# A minibinder against a Bacillaceae chromate reductase

The surface this binder covers on the Bacillaceae chromate reductase is made largely of loops, together with the end of the last helix and the tail beyond it. It offers exposed backbone, acidic side chains and some nonpolar patches to a helical minibinder of 87 residues.

Target sequence: MGIKVVGISGSHRKDSLNKKLLDFVAEQLPQEVEYEYADFSNVPLFNQDQEEPIPESVKVFKGKVESADIVLFATPEYNGSISGVLKNGIDWLSRPAGQNSLTGKVAGVMGAAPGQGGTLKAQLHLREILSHMNVDVPGQPRVMCNFAGEKMKEARLVLEGKELESVENLIKRLIKMANAYKQEPVTV

Starting binder: VDLSKLTRQQKFEYLSGRVVEQLAESGEPDAEARALRLKRRFLRVYGAMKRPGSPGAAFLKLSEEEYDEKLEALIQRKADEFDDDDQ

Backbone model:
């Protein structure tokens, strides 16, 4: 059975560096791995009064995430943390109570930034959020793309050297984890 | 805790979480690290229960009463397997 990867960007911008990072990582996936980008730019701001009936845009977003074996999060860093749009999407994924779409998923975290910081603080915050939600995130490797503007080739983000090695190692780790989930023997 | 008030996902999290906490609080050397590995085992079990076409997907078809009984048995069985495997 094949593995499906779903990518989530913490920026809805047309020229998002983190969307381009996801595109690059998707190109490094083995040919047999299916990839889908989960656009959630149309979900409303989270409001507990809106959980019933749940908005259709949220239902679609949750469905895409629930279909995945692996979820990839690529986040910018704003004010030392993840973006507000990413947190909003995650809040909806956790709702309604008892229907958390991320529970039991394997996830990878990464980030691209135009400057030197490389999204380190945002990734640390994201790991804490995902741990709270019972999402399985490997501690290593970390994928941080600094100075992303200098790594653009024909409107695509291209990582080389150690950053590419980190991407390749993250992919290997995530696939191993997802295969262990698929191979867990469970019978009634 | 009144299991009848919980969703199926919450029932799984509650029952498996108790086992993980018991191991973490056991006082054994390495207890916290083993508890994290057990928690990861339970996350794998839950993922398998949700996968269409797997044997574990049979849990999706159970009545609520059958689910409670079979879930408790599954949790215990996986905890026992973990103890054997984690030696």
């Amino acid at each position: 059975m094949g593995i499906k990867v779903v990518g989530i960007s913490g920026s809805h911008r047309k020229d998002s560096l983190n969307k381009k990072l996801l595109d690059f990582v998707a190109e490094q996936l083995p040919q047999e791995v299916e990839y889908e980008y989960a656009d959630f730019s149309n979900v409303p701001l989270f409001n507990q009064d809106q959980e019933e009936p749940i908005p259709e845009s949220v239902k679609v977003f949750k469905g895409k995430v629930e279909s995945a074996d692996i979820v990839l999060f690529a986040t910018p860093e704003y004010n030392g943390s993840i973006s507000g749009v990413l947190k909003n999407g995650i809040d909806w994924l956790s709702r309604p109570a008892g229907q958390n779409s991320l529970t039991g998923k394997v996830a990878g975290v990464m980030g691209a930034a135009p400057g030197q910081g490389g999204t380190l603080k945002a990734q640390l915050h994201l790991r804490e959020i995902l741990s709270h939600m019972n999402v399985d995130v490997p501690g290593q490797p970390r994928v941080m793309c600094n100075f992303a503007g200098e790594k653009m080739k024909e409107a695509r983000l291209v990582l080389e050297g150690k950053e590419l090695e980190s991407v390749e190692n993250l992919i290997k780790r995530l696939i191993k984890m997802a295969n262990a989930y698929k191979q867990e023997p469970v019978t009634v | 805790v009144d299991l009848s008030k919980l969703t199926r996902q919450q029932k799984f999290e509650y029952l498996s979480g108790r086992v993980v906490e018991q191991l973490a609080e056991s006082g054994e050397p390495d207890a916290e690290a083993r508890a994290l590995r057990l928690k990861r085992r339970f996350l794998r079990v839950y993922g398998a229960m949700k996968r269409p076409g797997s044997p574990g997907a049979a849990f999706l078809k159970l009545s609520e009463e059958e689910y409670d009984e079979k879930l408790e048995a599954l949790i215990q069985r996986k905890a026992d397997e973990f103890d054997d495997d984690d030696q």

All structures and outcomes here are computed, and none is measured. Each mutant is made from the current lead, initially the starting binder, and compared with it. Mutated residues always belong to the binder.

## The target's tail and the loop around Gly98

What happens when Val45, which lies in helix 2 against the target's Glu184, changes to Ala? Predicted binding is reduced, and no reliable pose emerges. Alanine may be too small to maintain that packing.

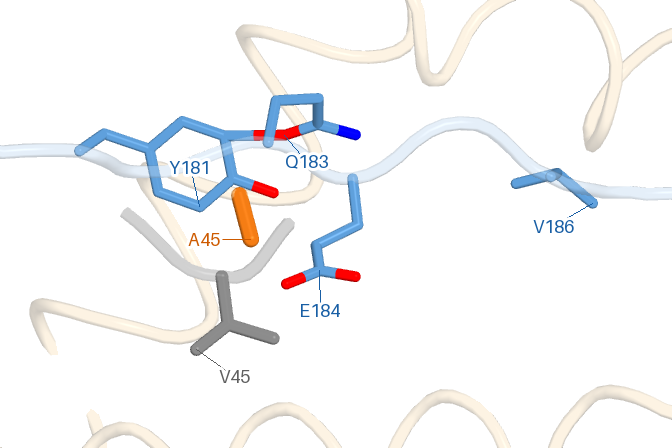
Val45 to Ala near target Glu184 and Val186, with the old side chain gray, the new one orange and target residues blue. Here and below, any dashes link polar atoms that lie close in one sampled model; the text follows the consensus of the predictions, so the two can differ.

What about Arg51 to Thr with Arg77 to Leu? Arg51, in a loop, touches the target's like-charged Lys182, while Arg77 in helix 4 hydrogen-bonds to the backbone of target Thr187. The pair reduces predicted binding and leaves the placement uncertain. Losing the hydrogen bond may outweigh any relief from repulsion, though neither mutation is tested alone.

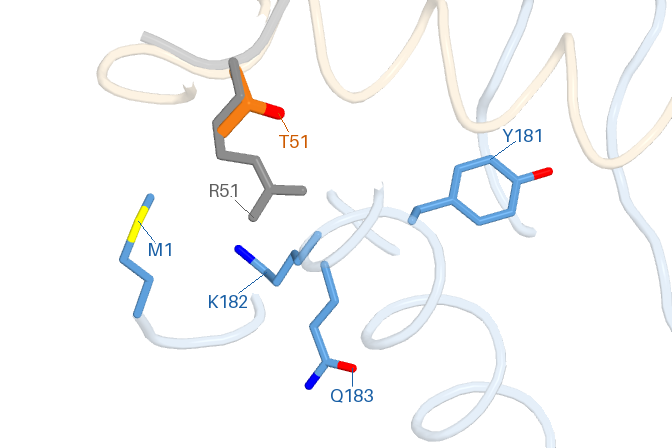
Arg51 to Thr, overlaid on the earlier pose, near target Met1 and Lys182.

How does Gln9 to Leu fare alongside Ala58 to Leu? Gln9 in helix 1 rests on target Gly98 and Thr103 and hydrogen-bonds to the Asn100 backbone; Ala58 in helix 3 grazes target Val188. Predicted binding is reduced, with no dependable pose. Leucine cannot replace glutamine's hydrogen bond, which is one possible cause.

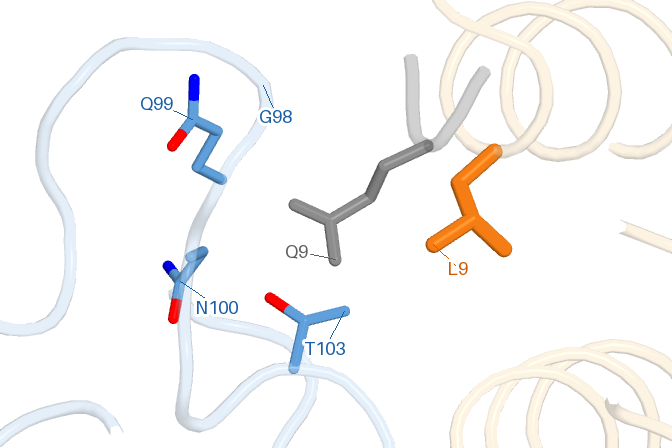
Gln9 to Leu beside target Gly98, Asn100 and Thr103.

## Helix 2 and its neighbors along the target's Thr103, Asp136 and Tyr181

What follows from Leu43 to Tyr, Val45 to Ile and Lys78 to Leu? Leu43 in helix 2 touches target Asn134, and Val45 touches Glu184. Lys78 in helix 4 forms a salt bridge with Glu184 and a hydrogen bond to the target's Pro185 backbone.

Predicted binding is greatly improved, and this mutant becomes the current lead. Tyr43 packs against Thr103 and Asn134 and hydrogen-bonds to the latter, Ile45 stays on Glu184, and Leu78 just brushes Pro185. The pose shifts, with binder Arg44 trading its Glu184 salt bridge for one with Asp136 and bonding to the target's Met177 backbone. Tyrosine's reach and this reseating plausibly help, but the credit belongs to all three mutations together.

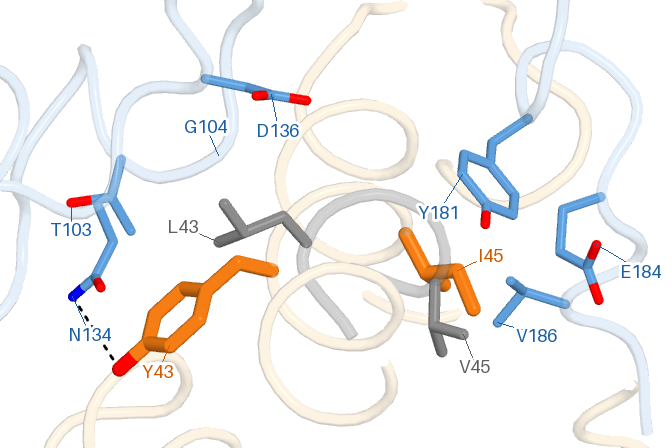
Leu43 to Tyr and Val45 to Ile near target Thr103, Asn134 and Glu184.

What is the effect of Arg41 to Leu with Tyr43 to Glu? In helix 2, Arg41 lies on target Tyr181 and pairs with Glu184, while Tyr43 spans Thr103 and Asn134. Predicted binding is sharply reduced, and no pose is trustworthy. Removing a positive charge and adding a negative one probably suits this acidic stretch poorly.

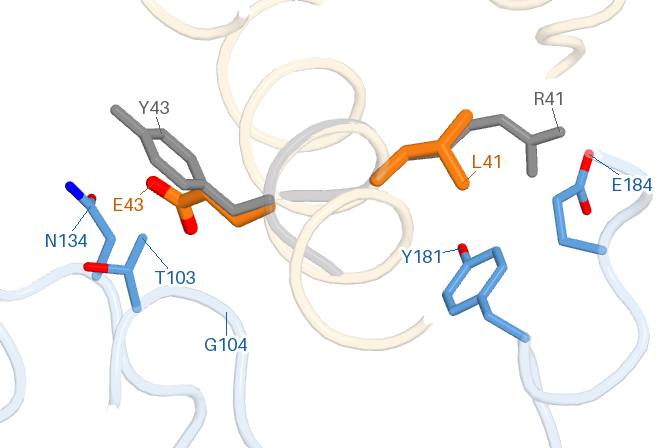
Tyr43 to Glu and Arg41 to Leu, overlaid on the earlier pose, near target Asn134, Tyr181 and Glu184.

How about Gln9 to Leu, Tyr43 to Thr and Phe59 to Trp? Gln9 now hydrogen-bonds to target Asn100 and Thr103, Tyr43 also meets Thr103, and Phe59 in helix 3 rests on target Val186. These greatly reduce predicted binding, leaving no settled pose. The binder may lose its hold around Thr103, although the bulkier tryptophan could also contribute.

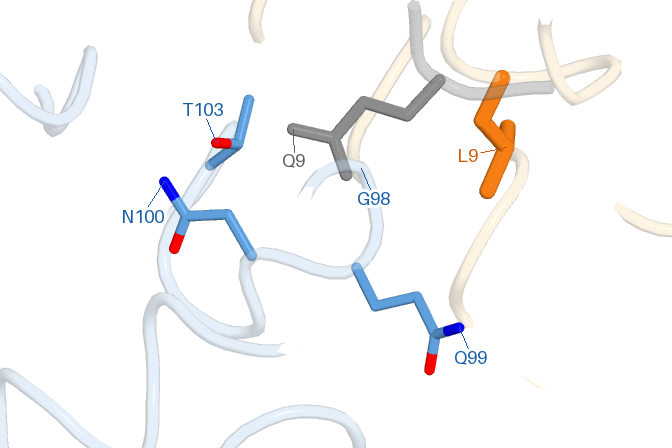
Gln9 to Leu near target Gly98, Gln99, Asn100 and Thr103.

What comes of Arg44 to Lys, Pro52 to Val and Arg77 to Met? Arg44 in helix 2 touches target Val106 and Tyr181 while bonding to Asp136 and the Met177 backbone. Pro52, in a loop, skims target Met1, Glu66 and Ser67, and Arg77 now bonds to the Pro185 backbone. Predicted binding is heavily reduced, without a credible pose. Lysine keeps the charge but may not bridge partners as arginine's broad tip does, and methionine cannot donate Arg77's hydrogen bond.

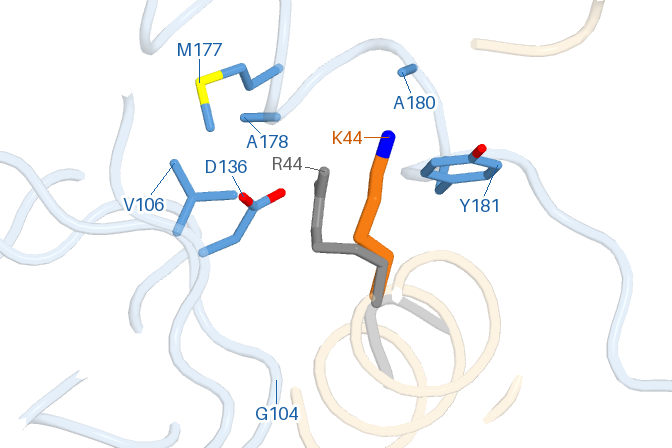
Arg44 to Lys, overlaid on the earlier pose, among target Val106, Asp136, Met177 and Tyr181.

Where do Arg40 to Tyr, Arg44 to Asn and Leu74 to Phe take the design? Both arginines pair with target Asp136 from helix 2, and Leu74 in helix 4 touches target Val186. Predicted binding is much reduced, and the binder finds no reliable position. Stripping the positive partners from Asp136 is a likely cause.

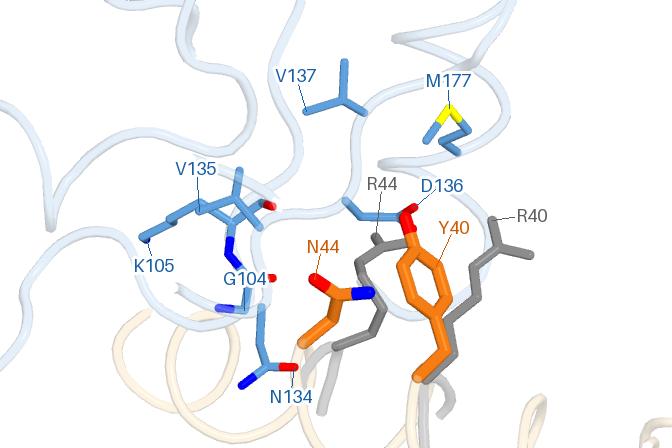
Arg44 to Asn and Arg40 to Tyr, overlaid on the earlier pose, near target Asp136 and Met177.

What happens with Arg41 to Leu, Tyr43 to Trp and Arg77 to Lys? The original residues meet target Tyr181 and Glu184, Thr103 and Asn134, and the Pro185 backbone, respectively. Again predicted binding is greatly reduced and the pose is uncertain. Tryptophan lacks tyrosine's hydroxyl and leucine cannot form a salt bridge, but their effects cannot be separated from the lysine's.

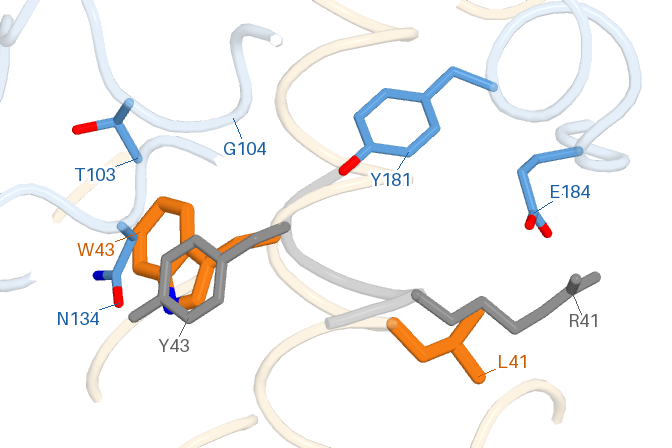
Tyr43 to Trp and Arg41 to Leu near target Thr103, Asn134, Tyr181 and Glu184.

What does Arg40 to Phe do alone, at a position paired with target Asp136? It sharply reduces predicted binding, and no convincing pose remains. An uncharged ring seems a poor substitute for a positive side chain beside this carboxylate.

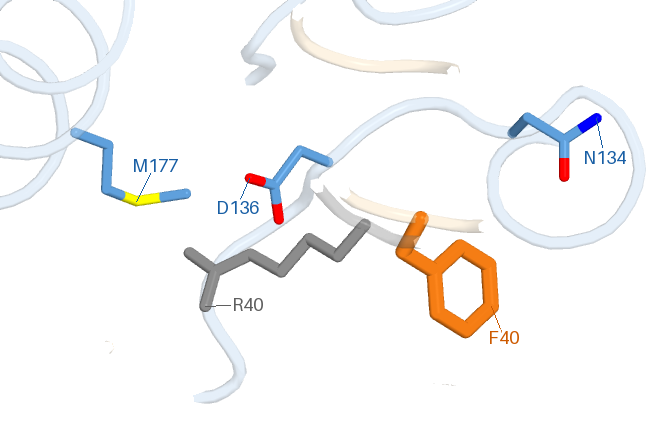
Arg40 to Phe near target Asn134, Asp136 and Met177.

How does Gly47 to Asp fare with Arg77 to Leu? The backbone of Gly47 in helix 2 hydrogen-bonds to target Lys105, and Arg77 bonds to the Pro185 backbone. Predicted binding is greatly reduced, with the placement unresolved. A side chain at 47 may obstruct that close approach, while leucine gives up Arg77's bond.

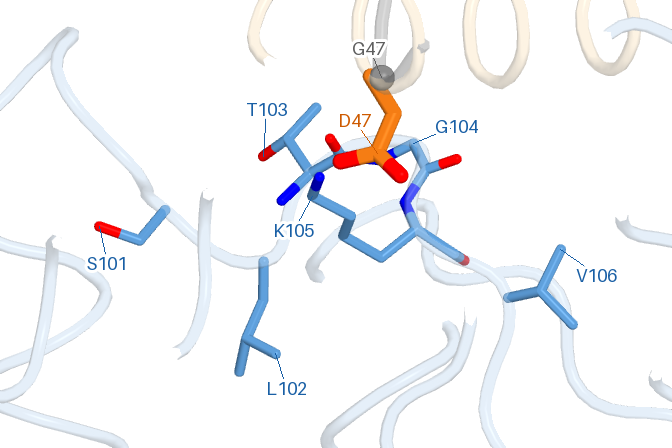
Gly47 to Asp, overlaid on the earlier pose, near target Thr103, Gly104 and Lys105.

What about Arg40 to Lys and Arg41 to Lys, where the arginines pair with target Asp136 and Glu184, respectively, and Arg41 also touches Tyr181? Predicted binding is improved, making this the current lead. Lys40 keeps its salt bridge and now packs against Asp136; Lys41 stays on Tyr181 but loses its bridge. Binder Arg44 adds a bond to the target's Gly104 backbone, and Ile45 reaches Tyr181. The slimmer lysines may let helix 2 settle closer while preserving its charge.

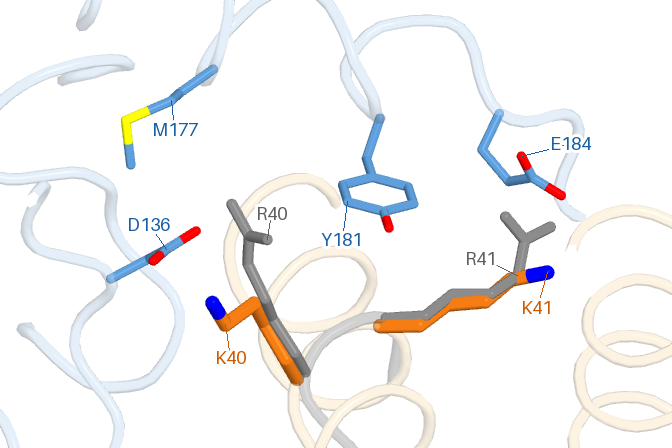
Arg40 to Lys and Arg41 to Lys near target Asp136, Tyr181 and Glu184.

What follows from Lys39 to Ile, at a helix 2 position only lightly touching target Asn134? Predicted binding is greatly reduced. Ile39 makes no lasting target contact, and packing is lost between Lys40 and Asp136 and between Ile45 and Tyr181. The helix may sit differently, but the contacts do not explain so large a drop.

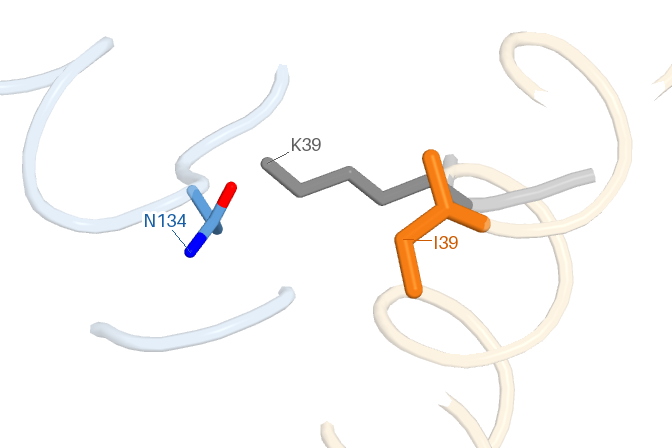
Lys39 to Ile beside target Asn134.

What is the result of Lys40 to Arg, Arg44 to Leu and Glu81 to Asp? Lys40 and Arg44 pair with target Asp136, Arg44 also bonds to the Gly104 and Met177 backbones, and Glu81 in helix 4 sits near the like-charged target Glu184. Predicted binding is strongly reduced. Arg40 retains the salt bridge and Asp81 the repulsion, while Leu44 only packs on Asp136 and Tyr181. Arg44's lost polar contacts are the likeliest explanation, though that mutation is not isolated.

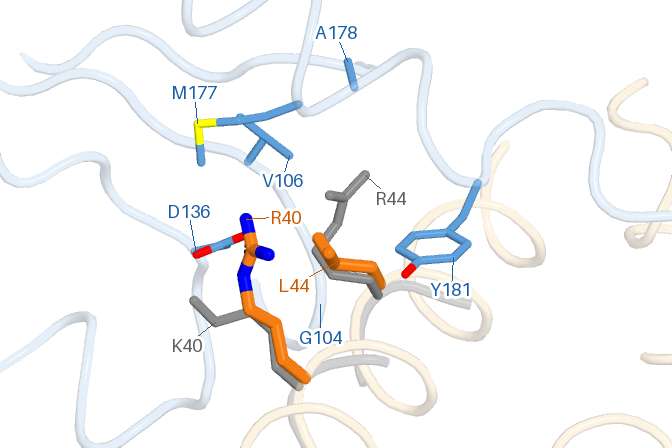
Arg44 to Leu and Lys40 to Arg near target Gly104, Asp136, Met177 and Tyr181.

## The target's Glu184 and the loops around Ser67 and Ser101

How does Glu81 to Arg fare, where the glutamate faces target Glu184? This improves predicted binding, and the mutant becomes the current lead. Arg81 forms a salt bridge with Glu184, packs on target Gln183 and bonds to its backbone. Binder Lys41 and Leu78 gain packing on Glu184 and Pro185, respectively, and Phe59 moves from Val186 to Val188. Turning repulsion into attraction probably helps secure the tail.

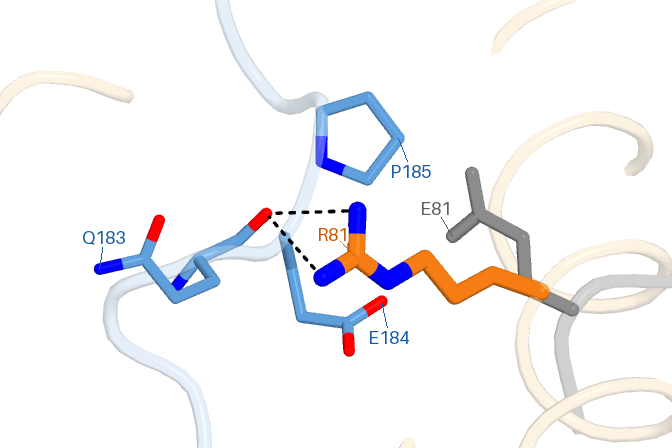
Glu81 to Arg beside target Gln183, Glu184 and Pro185.

What about Lys50 to Tyr with Arg77 to Pro? Lys50 in helix 2 bonds to the target backbone at Asn100, Ser101 and Thr103, and Arg77 does so at Pro185 and Thr187. Predicted binding is greatly reduced, with no dependable pose. Tyrosine is unlikely to reproduce lysine's bonding, and proline may distort helix 4.

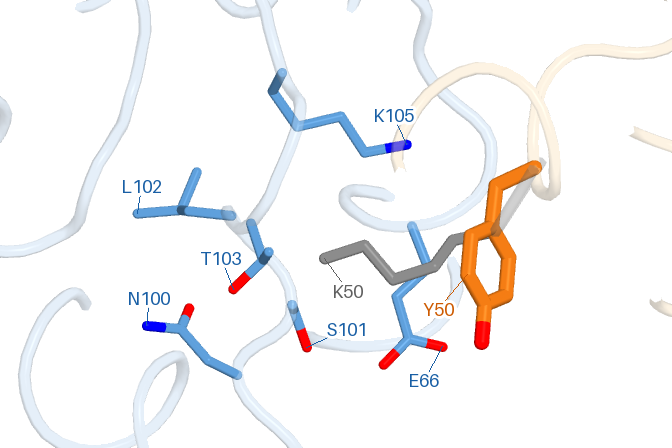
Lys50 to Tyr near target Asn100, Ser101 and Thr103.

What comes of Ile45 to Met, Lys50 to Asp and Arg51 to Thr? Ile45 rests on target Tyr181 and Glu184, and Lys50 holds the Ser101 loop. Arg51 now touches target Met1, pairs with Asp69 and bonds to the Gly2 and Ser67 backbones. Predicted binding is severely reduced, and the pose is uncertain. Aspartate and threonine probably cannot replace these long, positive hydrogen-bond donors.

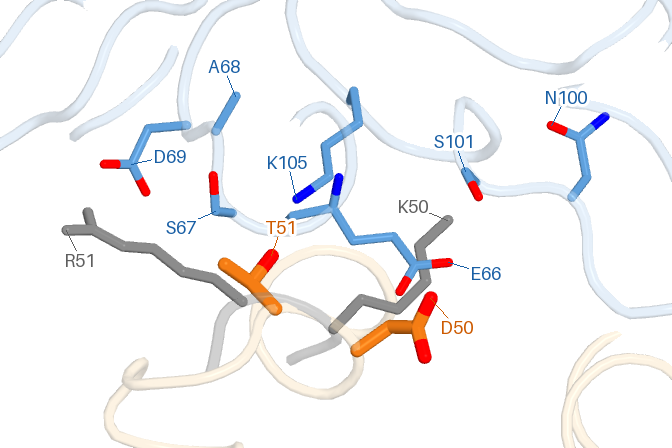
Arg51 to Thr and Lys50 to Asp, overlaid on the earlier pose, near target Ser67, Asp69 and Ser101.

## The whole interface

The best design is the Glu81 to Arg mutant, which also carries Lys40, Lys41, Tyr43, Ile45 and Leu78. Its predicted binding is greatly improved over the start, and its modelled interface is confident.

Final binder: VDLSKLTRQQKFEYLSGRVVEQLAESGEPDAEARALRLKKKFYRIYGAMKRPGSPGAAFLKLSEEEYDEKLEALIQRLADRFDDDDQ

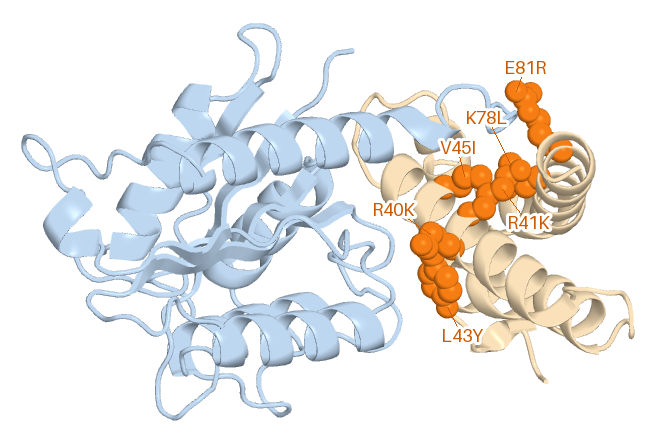
The final complex, with the target pale blue, the binder pale orange and side chains that differ from the start as orange spheres.

The predictions favor positive side chains facing the target's acids: Lys40 and Arg44 at Asp136, Lys41 and Arg81 at Glu184, and Arg51 at Asp69. They also favor donors for exposed target backbone, supplied by binder Gln9, Arg44, Lys50, Arg51, Arg77 and Arg81. Packing comes from Tyr43 on target Thr103 and Asn134, Ile45 on Tyr181 and Glu184, and nonpolar residues such as Phe59 and Leu78 along the tail.

The models argue for keeping Lys39 and a glycine at 47, and against alanine at 45, an uncharged ring at 40, acids at 81 and nonpolar replacements for the backbone donors. The evidence is firmest at 39, 40, 45 and 81, where mutations are tested singly; elsewhere it rests on combinations and modelled contacts.